The target was the protease stability complex PrcB-like protein from Nonlabens, possibly a single domain of it.

Target sequence: MKKIILFLFVSIVFVSCNSDDDSTSVPITLISENSLHGNGQEGIIEQNRVITDSVTWNNLIASMDSVNMVSDQFTETIIDFNTYTVIAVFDEVRPSSAYDLEVHIFQNTSNIIVDVNNINFGENEFNIVQQPFYIVKIENSNLPIVFQ

Starting minibinder sequence: NNKRELTEEEKELIKEALEVIKKLLSQFERGTRRRKALRIVSRHLNYILNKGKGSEEAFKAVKELLEVIKTSEDKEIKVKAAKKILEILMELQ

Predicted complex (target, then binder):
Amino acid sequence: MKKIILFLFVSIVFVSCNSDDDSTSVPITLISENSLHGNGQEGIIEQNRVITDSVTWNNLIASMDSVNMVSDQFTETIIDFNTYTVIAVFDEVRPSSAYDLEVHIFQNTSNIIVDVNNINFGENEFNIVQQPFYIVKIENSNLPIVFQ
Amino acid sequence: NNKRELTEEEKELIKEALEVIKKLLSQFERGTRRRKALRIVSRHLNYILNKGKGSEEAFKAVKELLEVIKTSEDKEIKVKAAKKILEILMELQ
Repeated sequence: MKKIILFLFVSIVFVSCNSDDDSTSVPITLISENSLHGNGQEGIIEQNRVITDSVTWNNLIASMDSVNMVSDQFTETIIDFNTYTVIAVFDEVRPSSAYDLEVHIFQNTSNIIVDVNNINFGENEFNIVQQPFYIVKIENSNLPIVFQ
Repeated sequence: NNKRELTEEEKELIKEALEVIKKLLSQFERGTRRRKALRIVSRHLNYILNKGKGSEEAFKAVKELLEVIKTSEDKEIKVKAAKKILEILMELQ
């Protein structure tokens, strides 16, 4: 009984060494990390999107550009969806610059994890109504994409 | 104040400001209010570039403030100058 318990302990330690390195192989390409400034008139609610085709992507761009030109600062607007997937995260409309959106993307053996954090700095630099967003592309993967 | 369509010189000054502010933004960590403020400055300068109005008086001040961003050694002074550029141009609109 004591020897079996020790053997299980050693096995747990070896598994633990592998579990400490869970996020190294999801390269991201930033498309845009910014805000919408149409006071919600773009009609984009708080949402998380996984985009895998050019029709869906171009419709999102058209919505984002419906009040002010936003896509003119994107690093790219034409995406090869045979190779890439777009992840787009939108916050709600915020009353000031005191709010931001922080997104981290990593993977484990089961999923690509999109960790979405809404930040409130507690003080603002501007009283400007804005809607934070974060848009990247990643290489296509067989792992499911999940938001948290 | 004598606001009217942007001149080509004024458009070029905004484009220069956008590049300088983009470099300044990269010197601040993600998740900081200074970085968020600089992103808002950059976005609104781009709106002004596309649809905004100009004036000789406002853009004279903008040019001086842009020089402060380019030459100061103090990141907080650079951020204050960037914020002031936007404030001047938004008041003009």

All structures, and all judgments of whether a change strengthened, weakened or preserved binding, were computed rather than measured.

## Mutant 1: L18M/G31P

The binder's Leu18, in helix 1, had no stable target contact, and its loop residue Gly31 grazed the target's Ile119 and Phe121. The mutant was a far poorer predicted binder than the starting design and was dropped. It could not be placed reliably on the target. Proline may have distorted the loop before helix 2, though an effect of Met18 could not be excluded.

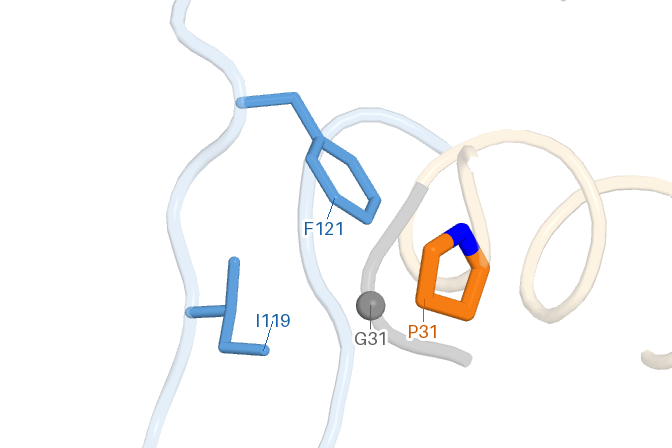
G31P near the target's Ile119 and Phe121, with the mutant laid onto the earlier pose, the old side chain gray, the new orange and target residues blue. Each close-up shows one of several predicted models, with close polar atoms joined by dashes; the text follows the consensus of the predictions, so the two can differ.

## Mutant 2: K51M/K83S

The binder's loop residue Lys51 had no lasting contact, while Lys83 in helix 4 lay against the target's Glu125 and Phe126 and formed a salt bridge with Glu125. These substitutions were expected to hurt and were not kept. Neither new residue engaged the target, and serine was probably too short to replace the lysine's packing.

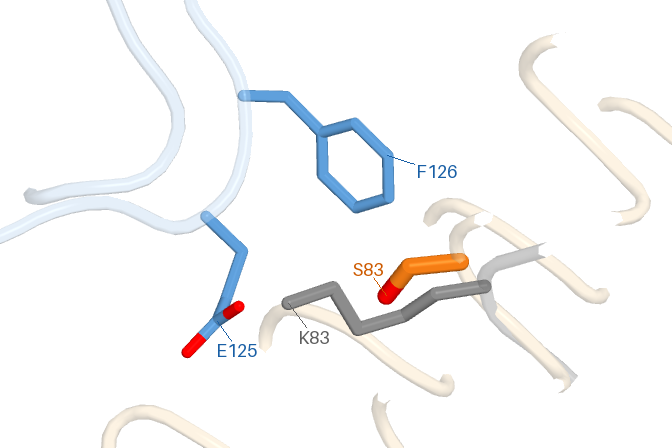
K83S beside the target's Glu125 and Phe126.

## Mutant 3: R39K/Y47I

In binder helix 2, Arg39 formed a salt bridge with the target's Asp100, and Tyr47 rested on the target's His37 and Asn68. This mutant was a better predicted binder and became the best design so far. Lys39 only brushed the target's Glu33 and Asn34, Ile47 still met Asn68, and the binder's Lys51 gained a hydrogen bond to Asn68. The smaller residue at 47 may have let that loop approach, but the substitutions were not tested separately.

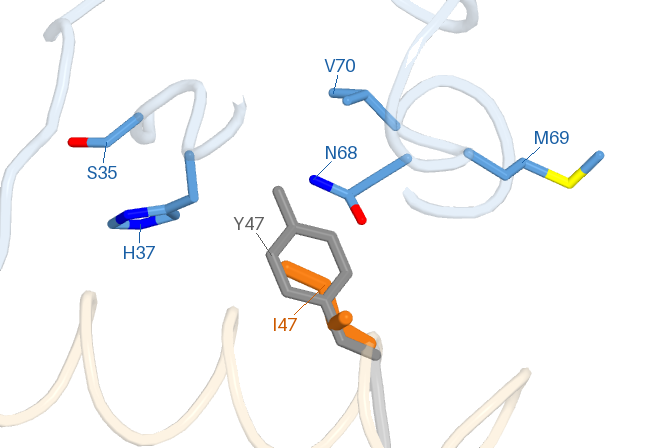
Y47I with the target's His37, Asn68 and Met69.

## Mutant 4: K39R/R43G/N46L

Along binder helix 2, Lys39 lightly touched the target's Glu33 and Asn34, and Asn46 its Asp72 and Gln73. Between them, Arg43 packed against the target's Asn34 and His37, hydrogen-bonded to the Met69 backbone and paired with Asp72.

The combination was expected to help and was carried forward. Gly43 gave up nearly all those contacts, but Arg39 regained the target's Asp100 and packed against Glu33 and Asn34. Leu46 met the target's Gln73, and the binder's Ala37 reached Phe126. Removing a bulky arginine may have let the helix seat better, although no single substitution could be credited.

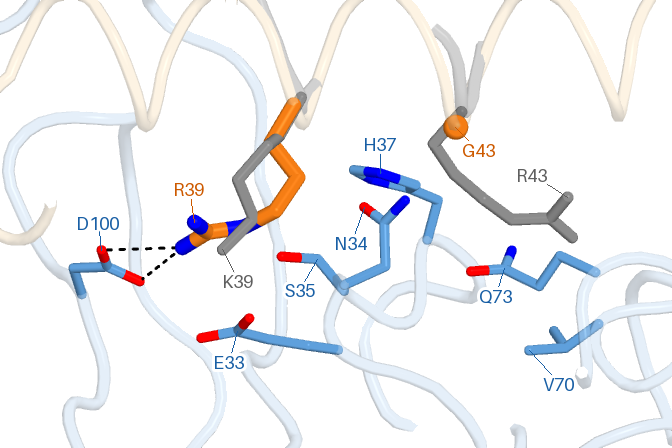
R43G and K39R among the target's Glu33, Asn34, His37 and Asp100.

## Mutant 5: K51P/E87K

The binder's Lys51 now hydrogen-bonded to the target's Asn68 and Val67 backbone, while Glu87 in helix 4 skimmed the target's Phe126. The result was a poorer predicted binder and was set aside. Neither new residue held a contact, and the binder's His44 lost its hydrogen bond to the target's His37, though Asn50 gained packing with Met69. Proline's inability to donate hydrogen bonds was a plausible cause.

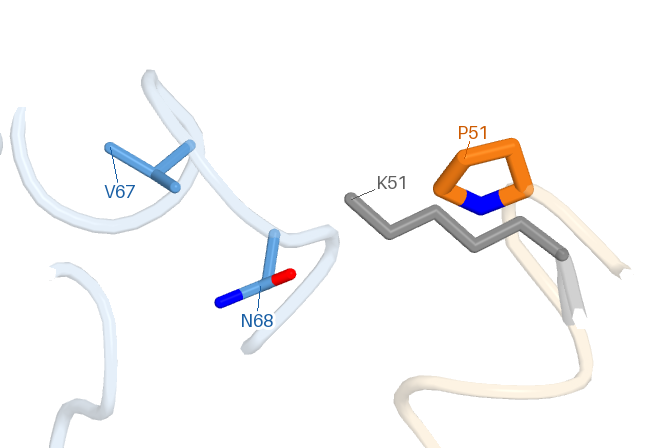
K51P near the target's Val67 and Asn68.

## Mutant 6: R39K/V41A/I47D

In binder helix 2, Arg39 contacted the target's Glu33, Asn34 and Asp100, Val41 touched Phe126, and Ile47 lay on His37 and Asn68. Together the changes were expected to hurt, and none was retained. Lys39 paired with the target's Glu33 instead of Asp100, Ala41 still reached Phe126, and Asp47 hydrogen-bonded to His37. However, the binder's Lys36 and His44 lost hydrogen bonds to the target's Gln130 and His37, respectively. The new polar contacts apparently did not offset those losses and the reduced hydrophobic surface.

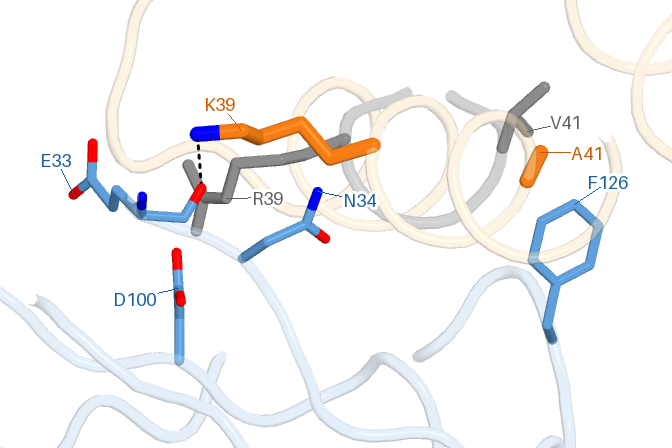
R39K and V41A with the target's Glu33, Asn34, Asp100 and Phe126.

## Mutant 7: R33Q/R34Q/I40E

The binder's Arg33, early in helix 2, lay against the target's Phe121 and formed salt bridges with Glu123 and Glu125, the latter also grazed by Arg34. The binder's Ile40 sat among the target's His37, Ser97, Phe126, Ile128 and Gln130.

Predicted binding was about unchanged, so the best design so far stood. Gln34 made no contact, but Gln33 stayed on the target's Phe121 and hydrogen-bonded to Glu125 and the Glu123 backbone. Glu40 kept much of the packing and hydrogen-bonded to the target's Ser35 and His37, suggesting that this partly polar site could accommodate a modest polar side chain.

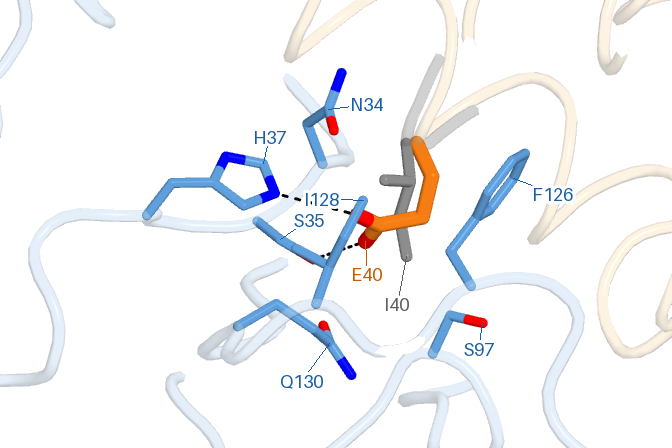
I40E among the target's Ser35, His37, Ser97, Phe126 and Gln130.

## Mutant 8: K36M/K51P

Lys36 in binder helix 2 formed a salt bridge with the target's Asp100, hydrogen-bonded to Ser35 and Gln130, and packed against Phe121. The binder's Lys51 held the target's Val67 and Asn68. This pair was expected to hurt greatly and was discarded. Met36 packed against the target's Ser97, Asp100 and Phe121 but made no polar contacts, and Pro51 was again disengaged. The drop exceeded that in mutant 5, which also carried K51P, hinting that the amino group of Lys36 mattered.

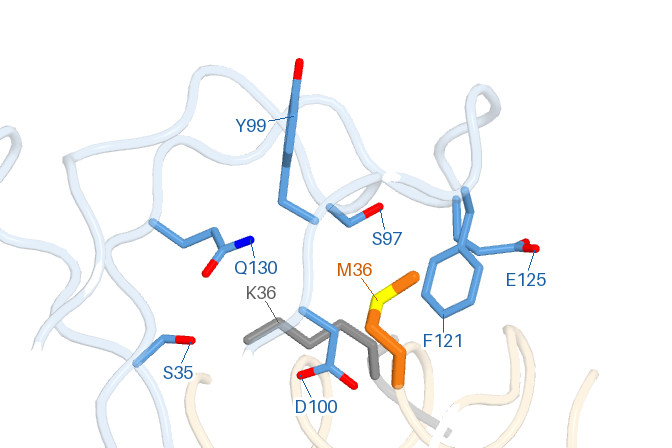
K36M with the target's Ser35, Asp100, Phe121 and Gln130.

## Mutant 9: R39G/I40W

The binder's Arg39 reached the target's Glu33, Asn34 and Asp100, while Ile40 occupied the site between His37, Ser97 and Phe126. A much poorer predicted binder resulted, with no dependable pose, and it was not kept. Tryptophan may have been too large for the site, and another glycine may have destabilized helix 2.

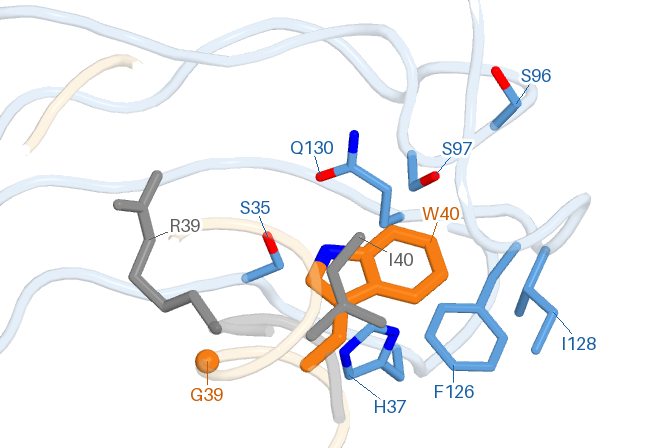
I40W and R39G near the target's His37, Ser97, Phe126 and Gln130.

## Mutant 10: R33M/R39Q

The binder's Arg33 paired with the target's Glu123 and Glu125, and Arg39 with Asp100. Replacing both was expected to make little difference, and the mutant was not adopted. Met33 preserved packing against the target's Phe121, Glu123 and Glu125, while Gln39 hydrogen-bonded to Asn34 and the Glu33 backbone. Neither charge seemed essential when other contacts remained.

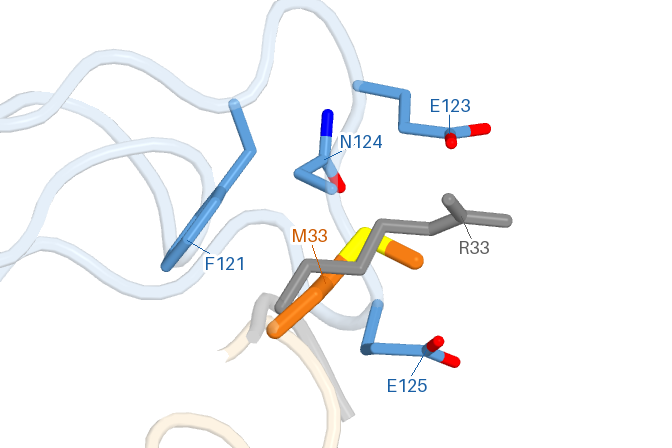
R33M against the target's Phe121, Glu123 and Glu125.

## Mutant 11: T32D/K36W/N50A

The binder's loop residue Thr32 brushed the target's Phe121, and Asn50 in helix 2 brushed Met69 and Asp72. The binder's Lys36 bonded to the target's Ser35, Asp100 and Gln130. The mutant was a far poorer predicted binder and was abandoned. Asp32 and Ala50 made no stable contact, while Trp36 lay against the target's Tyr99 and Asp100 and hydrogen-bonded to the Tyr99 backbone. Losing the lysine's polar network was the likeliest cause, though it was not isolated.

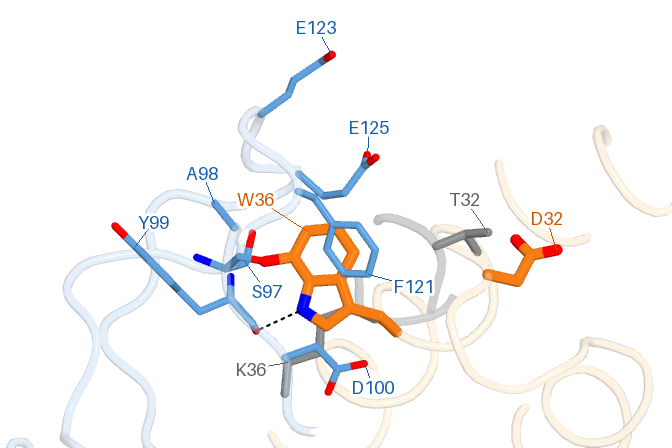
K36W and T32D near the target's Tyr99, Asp100 and Phe121.

## Mutant 12: K83I/M90W

In binder helix 4, Lys83 met the target's Phe126 and paired with Glu125, while Met90 touched Ile128. The mutant was a comparable predicted binder and did not replace the best design so far. Trp90 lost contact, but Ile83 still packed against the target's Glu125 and Phe126. Set beside the serine in mutant 2, this suggested that bulk mattered more than charge at 83.

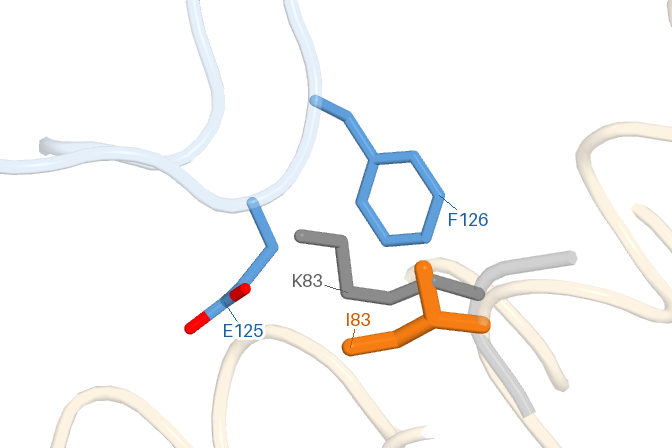
K83I beside the target's Glu125 and Phe126.

## Mutant 13: R33Q/I40R/L86P

The binder's Arg33 engaged the target's Phe121, Glu123 and Glu125, while Ile40 and the helix 4 residue Leu86 both lay against the target's Phe126. The set was expected to hurt severely and was dropped. No trustworthy pose emerged. Since Gln33 had been tolerated in mutant 7, crowding by Arg40 or helix disruption by Pro86 seemed more likely.

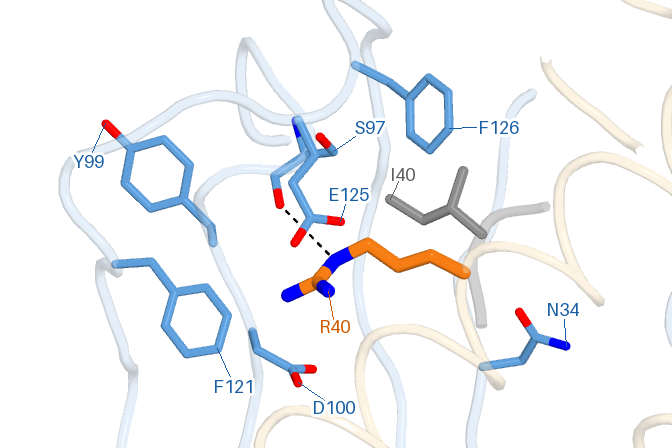
I40R near the target's Ser97, Asp100 and Phe126.

## Mutant 14: A37V/K83L/L86P

The binder's Ala37, Lys83 and Leu86 surrounded the target's Phe126, with Ala37 and Lys83 also touching Glu125. This was a much poorer predicted binder and went no further. Leu83 and Pro86 kept their packing, but Val37 only grazed the target's Ser97 and Glu125, and the binder's Val41 lost Phe126. A branched residue in alanine's place, or proline within helix 4, may have disturbed the cluster.

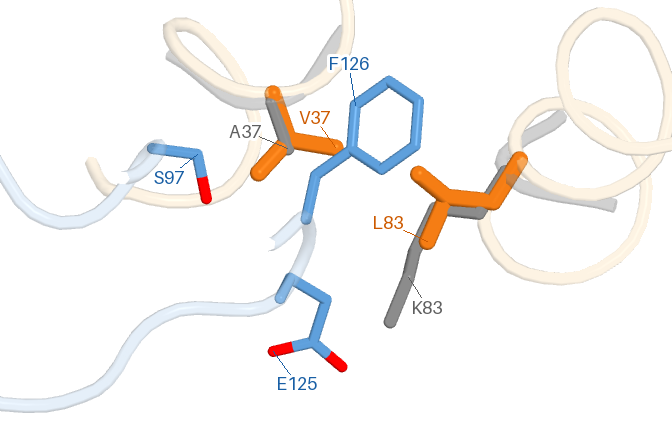
K83L and A37V around the target's Ser97, Glu125 and Phe126.

## Mutant 15: L46N/E87F

The binder's Leu46 rested on the target's Gln73, and Glu87 made only glancing contact with Phe126. These substitutions were expected to help, giving a new best design so far. Asn46 kept the Gln73 contact and hydrogen-bonded to the target's Met69 backbone, once a partner of the binder's Arg43. The binder's Ser42 also gained hydrogen bonds to Gln73. Asparagine may have suited this polar edge once Arg43 was gone. Phe87 had no stable target contact, so the contacts did not explain any contribution it made.

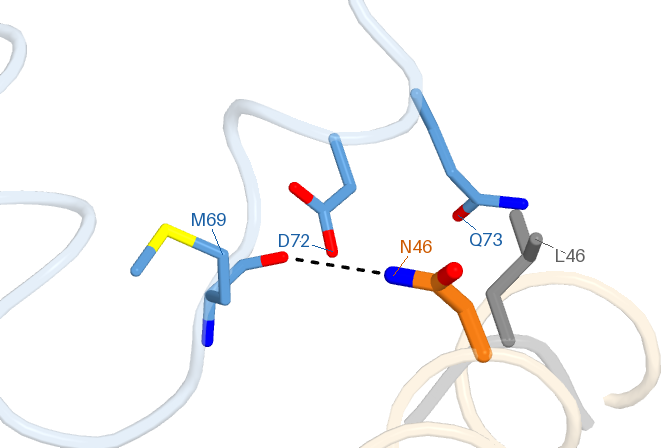
L46N with the target's Met69, Asp72 and Gln73.

## Mutant 16: L18W/K36D

The binder's Leu18 now just reached the target's Gln73, and Lys36 still bonded to Ser35, Asp100 and Gln130. The pair was expected to hurt badly and was not kept. Trp18 packed against the target's Gln73, which lost a hydrogen bond to the binder's Ser42. Asp36 placed a negative charge beside the target's Asp100, and repulsion probably compounded the loss of the lysine, despite new polar contacts elsewhere.

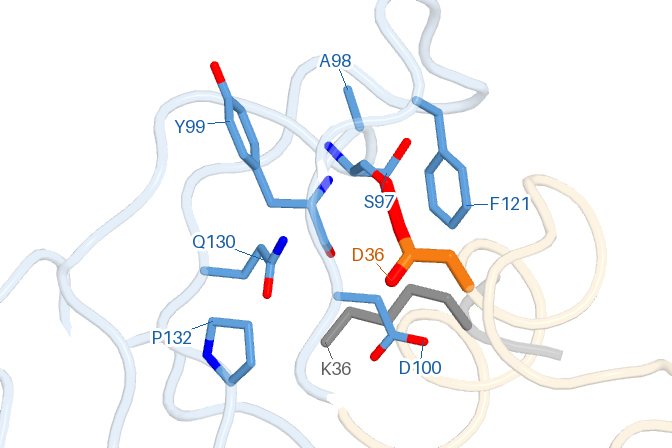
K36D near the target's Asp100, Phe121 and Gln130.

## Mutant 17: R30K/R33H

The binder's loop residue Arg30 formed a salt bridge with the target's Glu33, while Arg33 engaged Phe121, Glu123 and Glu125. The mutant was a poorer predicted binder and was set aside. Lys30 only skimmed the target's Glu33 and Tyr134, and His33 kept packing against Phe121 and Glu123 but lost Glu125. The tolerated Gln33 and Met33 had both reached Glu125, so shorter reach at either position may have been responsible.

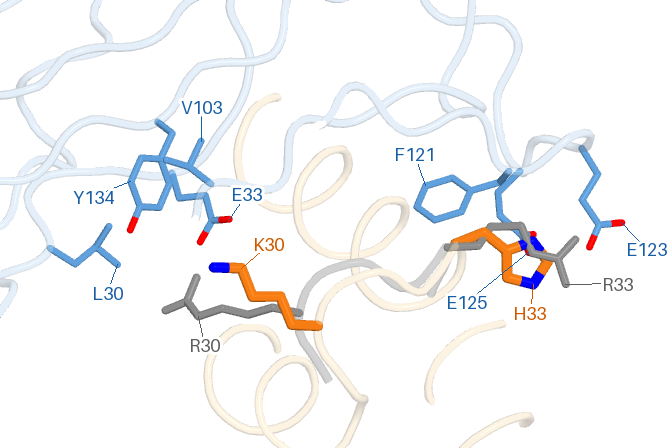
R33H and R30K with the target's Glu33, Phe121, Glu123 and Glu125.

## What the predictions favored

Mutant 15 was the best design overall, a far better predicted binder than the start, with a confidently modelled interface. Its net substitutions were R43G/Y47I/E87F, as positions 39 and 46 had returned to their original residues.

Final sequence: NNKRELTEEEKELIKEALEVIKKLLSQFERGTRRRKALRIVSGHLNIILNKGKGSEEAFKAVKELLEVIKTSEDKEIKVKAAKKILFILMELQ

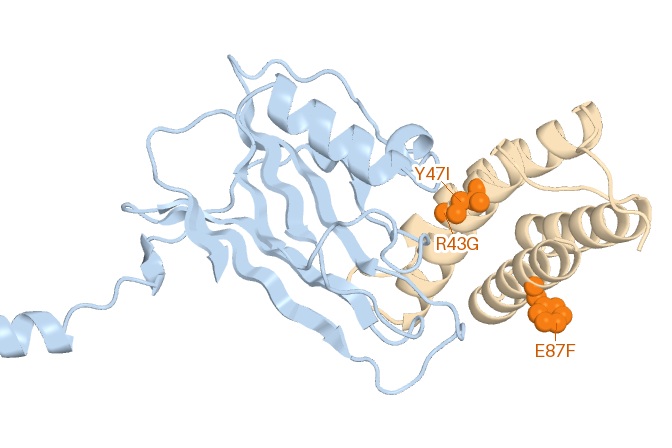
The final complex, with the target pale blue, the binder pale orange and side chains that differ from the start as orange spheres.

Binder helix 2 carried most of the interface. The predictions most consistently favored Lys36, facing the target's Asp100, Ser35 and Gln130: every mutant that replaced it was a far poorer predicted binder, although each had other substitutions too. Around the target's Phe126, they favored close packing by the binder's Ala37, Ile40, Val41 and Leu86, with a sizeable side chain such as lysine or isoleucine at 83. Binder position 40 also tolerated glutamate.

Near the target's acidic residues, the predictions favored keeping the binder's Arg30, while positions 33 and 39 accepted long, flexible neutral side chains, with methionine or glutamine at 33 and glutamine at 39. Along the target's His37 and Val67 to Gln73, they favored the binder's Gly43 and Ile47 in combination with hydrogen bonding from Ser42, His44, Asn46 and Lys51. On this evidence, the choices to avoid in the binder were any loss of positive charge at 36, tryptophan or arginine at 40, serine at 83, and proline at 31, 51 or 86.